# Shaping a minibinder against a CXXX repeat peptide modification system protein

The target is a CXXX repeat peptide modification system protein from Bacillales, or possibly one domain of it. Its site combines an exposed strand, which pairs with the first strand of a 77-residue minibinder, with neighbouring helices and loops.

Target sequence: MSEHSKSIEIYGQCVDDFEVSPFESVDMLHRRSTLEKAIQELNYEERMKLLSYDMQLIKNAKNMAKHIGEIYDFSLSEEPLSQWWWHLDKVANGNISFHLSPELESDVAI

Starting binder: QIHIYLFLFPVKNLKDGDYTHTYTDSKGREVSYDYTVDLSEPDRTPIFEEVVDGLDIEAIITVGDDWIPVIIVELDN

All structures and effects on binding described here are computed, not measured. Each step changes the running best, initially the starting binder. Residues belong to the binder unless identified as the target's.

## Step 1: His21Phe + Trp67Phe

Trp67 rests against target Tyr44, while His21 has no lasting target contact. What do two phenylalanines do?

Result: The modelled interaction gets much stronger, and both changes are carried forward. Phe67 meets target Leu42, Asn43, Tyr44 and Arg47. The smaller ring may seat better, though Phe21 could also contribute.

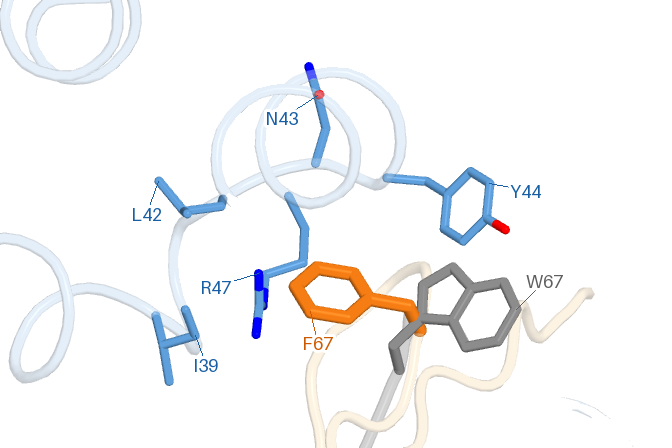
Trp67Phe beside target Tyr44 and Arg47, with the old side chain gray, the new orange and target residues blue. Throughout, dashed lines are the polar contacts of just the one model drawn; the text follows the consensus of the predictions, so the two can differ.

## Step 2: Gln1Met + Phe9Ile

Terminal Gln1 hydrogen-bonds to target Gly94, Asn95 and Ser97; Phe9 touches target Leu104. Can methionine and isoleucine substitute?

Result: The pair is predicted to be severely damaging. No reliable bound arrangement emerges, so contacts cannot explain why.

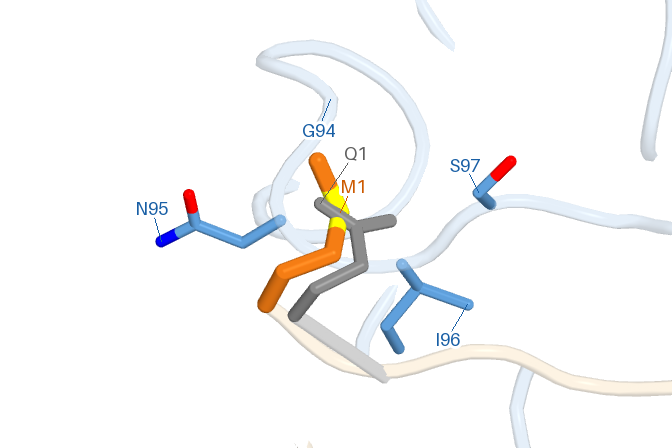
Gln1Met near target Gly94, Asn95 and Ser97.

## Step 3: Phe7Leu + Thr20Phe + Arg44Gln

Phe7 lies against target Ser101, loop residue Arg44 bonds through its backbone to target Gln40, and Thr20 is off the interface. What follows from replacing them?

Result: The design comes out behind in the prediction. Leu7 keeps its contact, but Gln44 and Pro42 lack the backbone bonds to target Gln40, suggesting a shifted loop.

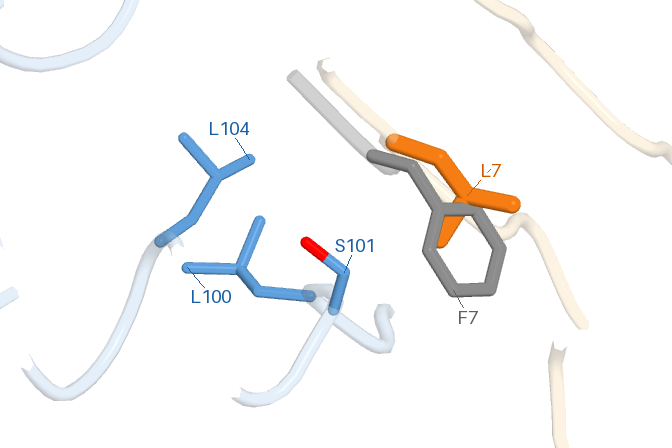
Phe7Leu near target Leu100, Ser101 and Leu104.

## Step 4: Asp18Tyr + Asp43Leu

Asp18 pairs backbones with target Ala109; Asp43 grazes target Gln40. How does removing both charges fare?

Result: It is predicted to impair binding. Leu43 gains nothing, Tyr18 loses the pairing, and Leu6 leaves target Leu100; these losses may be responsible.

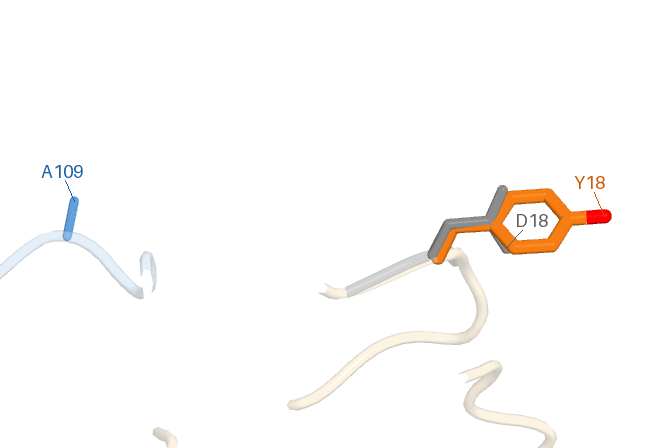
Asp18Tyr near target Ala109.

## Step 5: Pro10Lys + Thr36Glu + Pro69Asp

Pro10 touches target Tyr44, Pro69 skims target Ile39 and Arg47, and Thr36 has no stable target partner. What do charges at these strand positions bring?

Result: They are predicted to be highly advantageous, and all three join the running best. Lys10 keeps its contact, Asp69 forms a salt bridge with target Arg47, and Asp66 engages target Tyr44. A polar partner for the arginine plausibly helps, as may removing proline from the sixth strand.

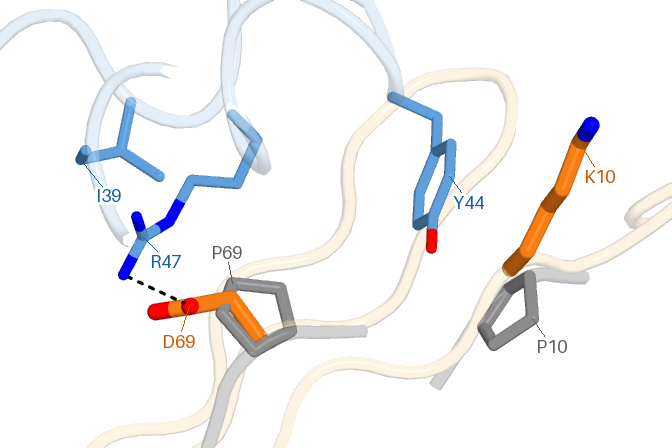
Pro69Asp and Pro10Lys with target Ile39, Tyr44 and Arg47.

## Step 6: His3Gln + Leu8Tyr + Val73Phe

His3 hydrogen-bonds to target His99. Leu8 nestles among target Tyr44, Arg47, Met48 and Leu104, and Val73 meets target Leu81 and Ser82. Do an amide and two rings suit these places?

Result: Binding is far less likely, by the model. Tyr8 bonds to target Arg47, but the three new residues abandon their contacts with target His99, Tyr44, Leu104 and Leu81, probably outweighing that gain.

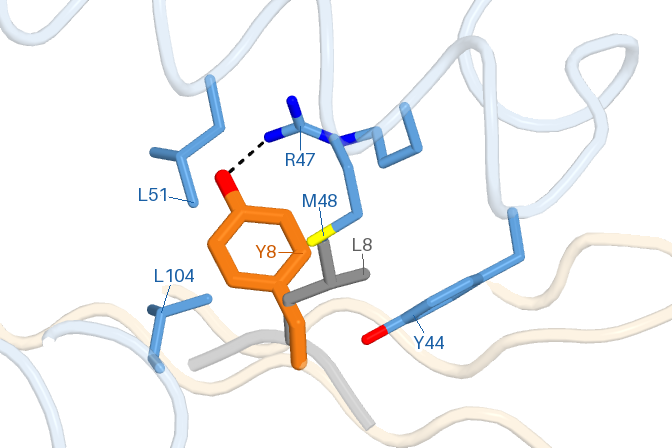
Leu8Tyr among target Tyr44, Arg47, Met48, Leu51 and Leu104.

## Step 7: Asp43Thr + Asp66Trp + Leu75Ile

Loop residue Asp66 touches target Asn43 and bonds to the backbone of target Tyr44. Asp43 and Leu75 brush target Gln40 and Leu81, respectively. What does exchanging them do?

Result: The modelled interaction gets much weaker. Trp66 bonds to the backbone of target Leu42 instead, and although other contacts appear, Ile4 and Leu8 lose some packing. The bulky ring may displace the binder.

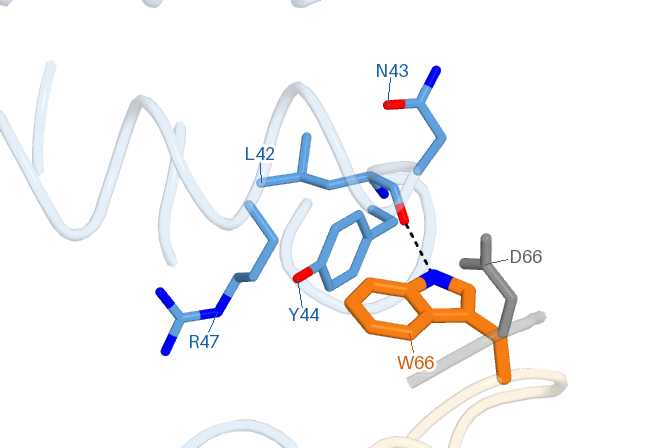
Asp66Trp near target Leu42, Asn43, Tyr44 and Arg47.

## Step 8: Lys10Pro + Asp69Asn

Lys10 leans on target Tyr44, and Asp69 pairs with target Arg47. Do their charges matter?

Result: Removing both is predicted to be tolerated, and the running best stays. Pro10 keeps the contact, while Asn69 touches target Ile39 and hydrogen-bonds to target Arg47. A neutral polar partner apparently suffices.

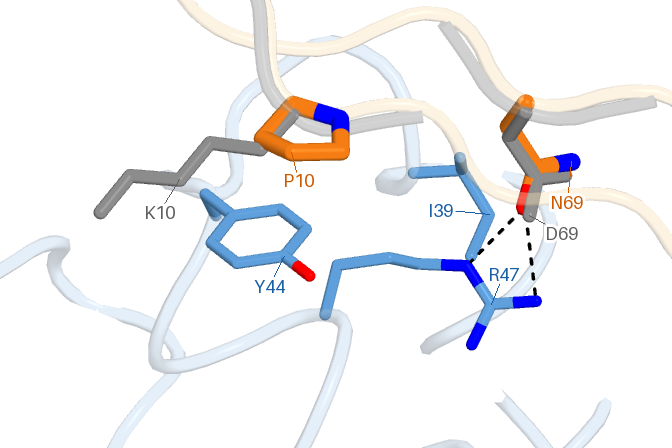
Asp69Asn and Lys10Pro with target Ile39, Tyr44 and Arg47.

## Step 9: Ile4Tyr + Asp66Leu + Leu75Tyr

Ile4 sits against target Trp84, Ile96 and Phe98, Asp66 bonds to target Tyr44, and Leu75 grazes target Leu81. How do two tyrosines and a leucine compare?

Result: They are predicted to impair binding. Tyr75 contacts target Leu81, and Tyr4 trades target Ile96 for target Ser82 and Leu100. Leu66 cannot make aspartate's hydrogen bond, which may be part of the cost.

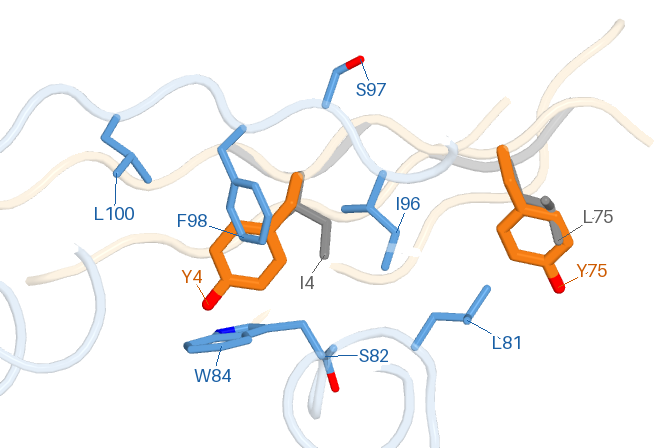
Ile4Tyr and Leu75Tyr near target Leu81, Trp84, Ile96 and Phe98.

## Step 10: Leu6Phe + Leu8Phe + Asp66Asn

Leu6 touches target Phe98, while Leu8 and Asp66 both meet target Tyr44. What happens with larger rings and a neutral amide?

Result: This design is less likely to bind, by the model. Phe6 adds target Met55, Trp84 and Leu100, and Phe8 keeps its partners. However, Asn66 disengages, perhaps costing more than the added packing supplies.

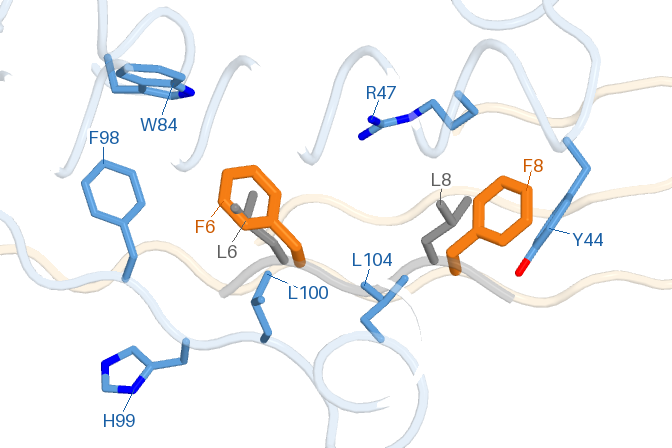
Leu6Phe and Leu8Phe near target Tyr44, Arg47, Trp84 and Phe98.

## Step 11: Gln1Leu + Leu6Ser + Lys10Phe

Gln1 bonds around target Asn95, Leu6 meets target Phe98, and Lys10 touches target Tyr44. Are these side chains replaceable?

Result: The prediction is about level, leaving the running best in place. Leu1 and Phe10 keep their packing, though the terminal hydrogen bonds go. Ser6 retains only backbone bonds to target His99 and Ser101, suggesting that strand pairing is this position's main job.

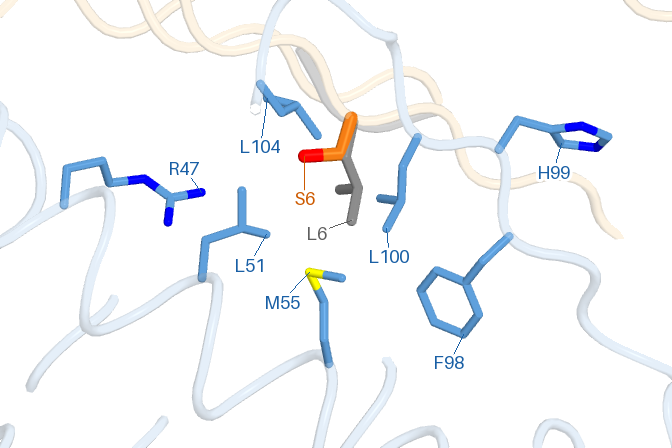
Leu6Ser near target Phe98, His99 and Leu100.

## Step 12: Asp43Tyr + Glu58Leu + Asp66Pro

Asp43 and Glu58 skim target Gln40 and Ser82, respectively, while Asp66 bonds to target Tyr44. What comes of removing three acids?

Result: The modelled interaction weakens. Tyr43 and Leu58 remain peripheral, and Pro66 touches target Tyr44 without the hydrogen bond. That loss may matter, alongside two vanished backbone bonds to target Gln40.

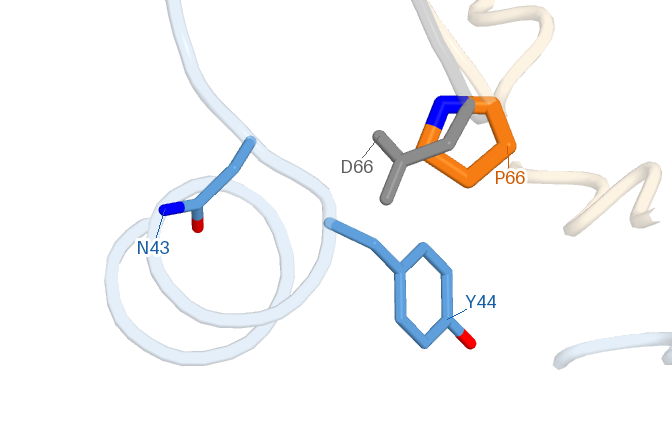
Asp66Pro beside target Asn43 and Tyr44.

## Step 13: Gln1Leu + Ile2Tyr + Thr45Asn

Gln1 bonds around target Asn95, Ile2 contacts target Leu81 and Ile96, and Thr45 hydrogen-bonds to target Gln40. How do their replacements fare?

Result: They come out behind in the prediction. Tyr2 keeps its partners, but Leu1 and Asn45 lose their hydrogen bonds. Since Leu1 is tolerated in step 11, suspicion falls on the other two changes.

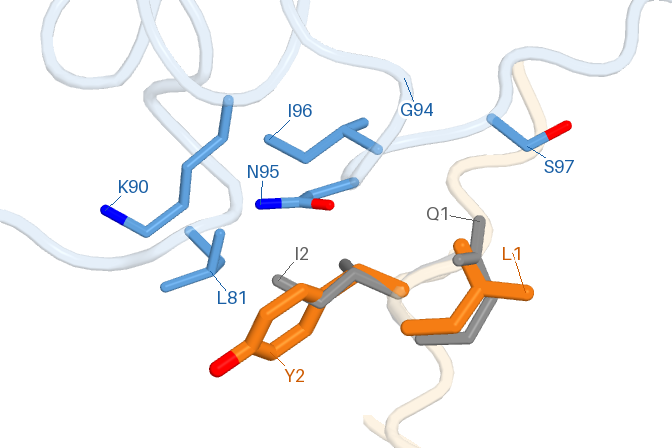
Ile2Tyr and Gln1Leu near target Leu81, Asn95 and Ile96.

## Step 14: His3Thr + Leu6Tyr + Asp43Thr

His3 bonds to target His99, Leu6 touches target Phe98, and Asp43 brushes target Gln40. What do three hydroxyl-bearing residues offer?

Result: Together they are predicted to be damaging. Tyr6 packs more widely and bonds to target Trp84, but Thr3 loses target His99, and the loop's backbone releases target Gln40. The losses seem to dominate.

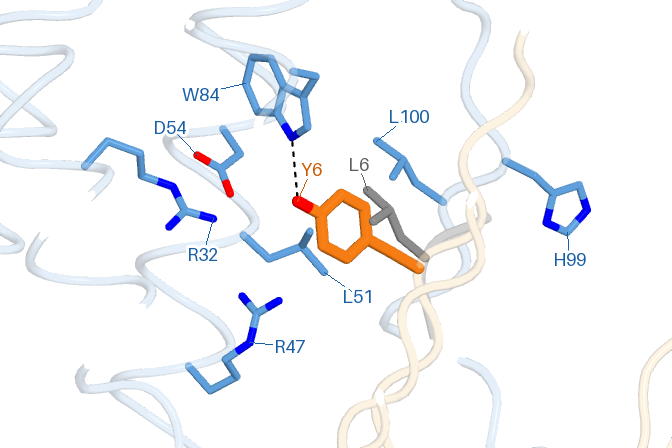
Leu6Tyr near target Leu51, Trp84 and Leu100.

## Step 15: Ile2Phe + Ile4Lys

Between them, these isoleucines cover target Leu81, Trp84, Ile96 and Phe98. Can a ring and a charge take over?

Result: Binding becomes much less likely, by the model. Backbone pairing and the contacts at position 2 survive, but Lys4 loses target Ile96. Placing a charge on this hydrophobic patch is probably costly.

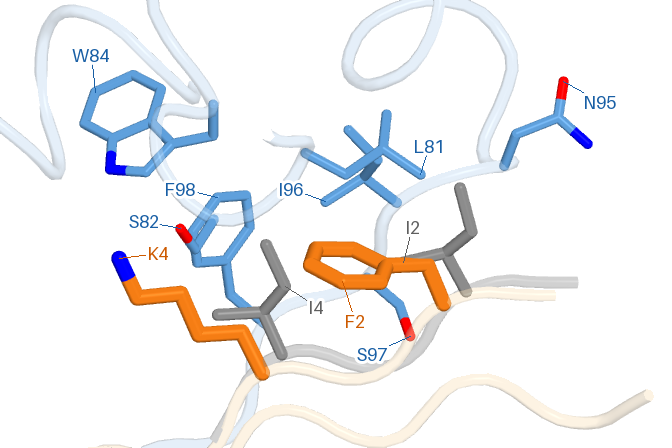
Ile4Lys and Ile2Phe near target Leu81, Trp84, Ile96 and Phe98.

## Step 16: His3Arg + Asp69Pro

His3 bonds to target His99, and Asp69 pairs with target Arg47. What do arginine and the original proline do?

Result: They are predicted to impair binding. Arg3 merely grazes target Ser97, and Pro69 skims target Ile39 and Arg47. Either lost polar pairing could account for the decline.

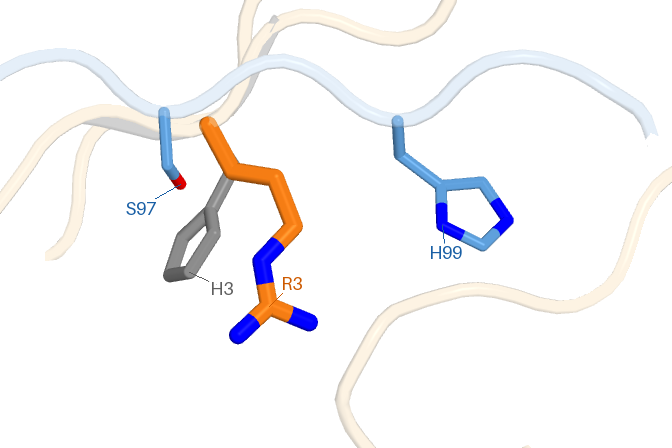
His3Arg near target Ser97 and His99.

## Step 17: Ile4Ser + Phe67Arg

Ile4 covers the patch around target Phe98; Phe67 lies among target Ile39, Leu42, Asn43, Tyr44 and Arg47. Can polar residues serve here?

Result: The design falls far behind in the prediction, with no dependable placement on the target. Removing hydrophobic packing at two separate spots is a plausible cause.

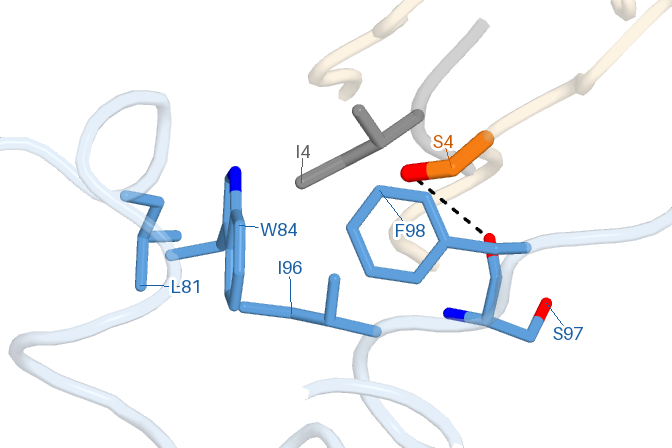
Ile4Ser near target Trp84, Ile96 and Phe98.

## What this target wants

The best design comes from step 5 and carries Pro10Lys + His21Phe + Thr36Glu + Trp67Phe + Pro69Asp. It is far ahead of the start in the prediction, with a confidently modelled interface.

Final binder: QIHIYLFLFKVKNLKDGDYTFTYTDSKGREVSYDYEVDLSEPDRTPIFEEVVDGLDIEAIITVGDDFIDVIIVELDN

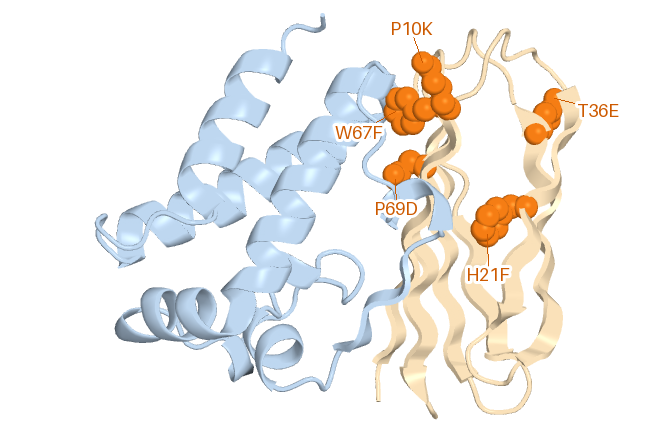
The final complex, with the target pale blue, the binder pale orange and changed side chains as orange spheres.

The predictions favor a first strand paired through positions 2, 4 and 6 with the target backbone from Asn95 to Ser101. They favor Ile2 and Ile4 on the hydrophobic patch, His3 opposite target His99, and Leu8 beside target Met48 and Leu104. Near the helices, they favor loop hydrogen bonds to target Gln40, Asp66 at the backbone of target Tyr44, a compact aromatic at 67, and aspartate or asparagine at 69 facing target Arg47. Position 10 is permissive, and position 6 can be small.

Because changes come in groups, these individual preferences are inferences. The predictions argue against polar or charged residues at 4, larger rings at 2, 4, 6 and 8, proline at 69, and replacing His3 or Asp66, even when the design gains contacts elsewhere.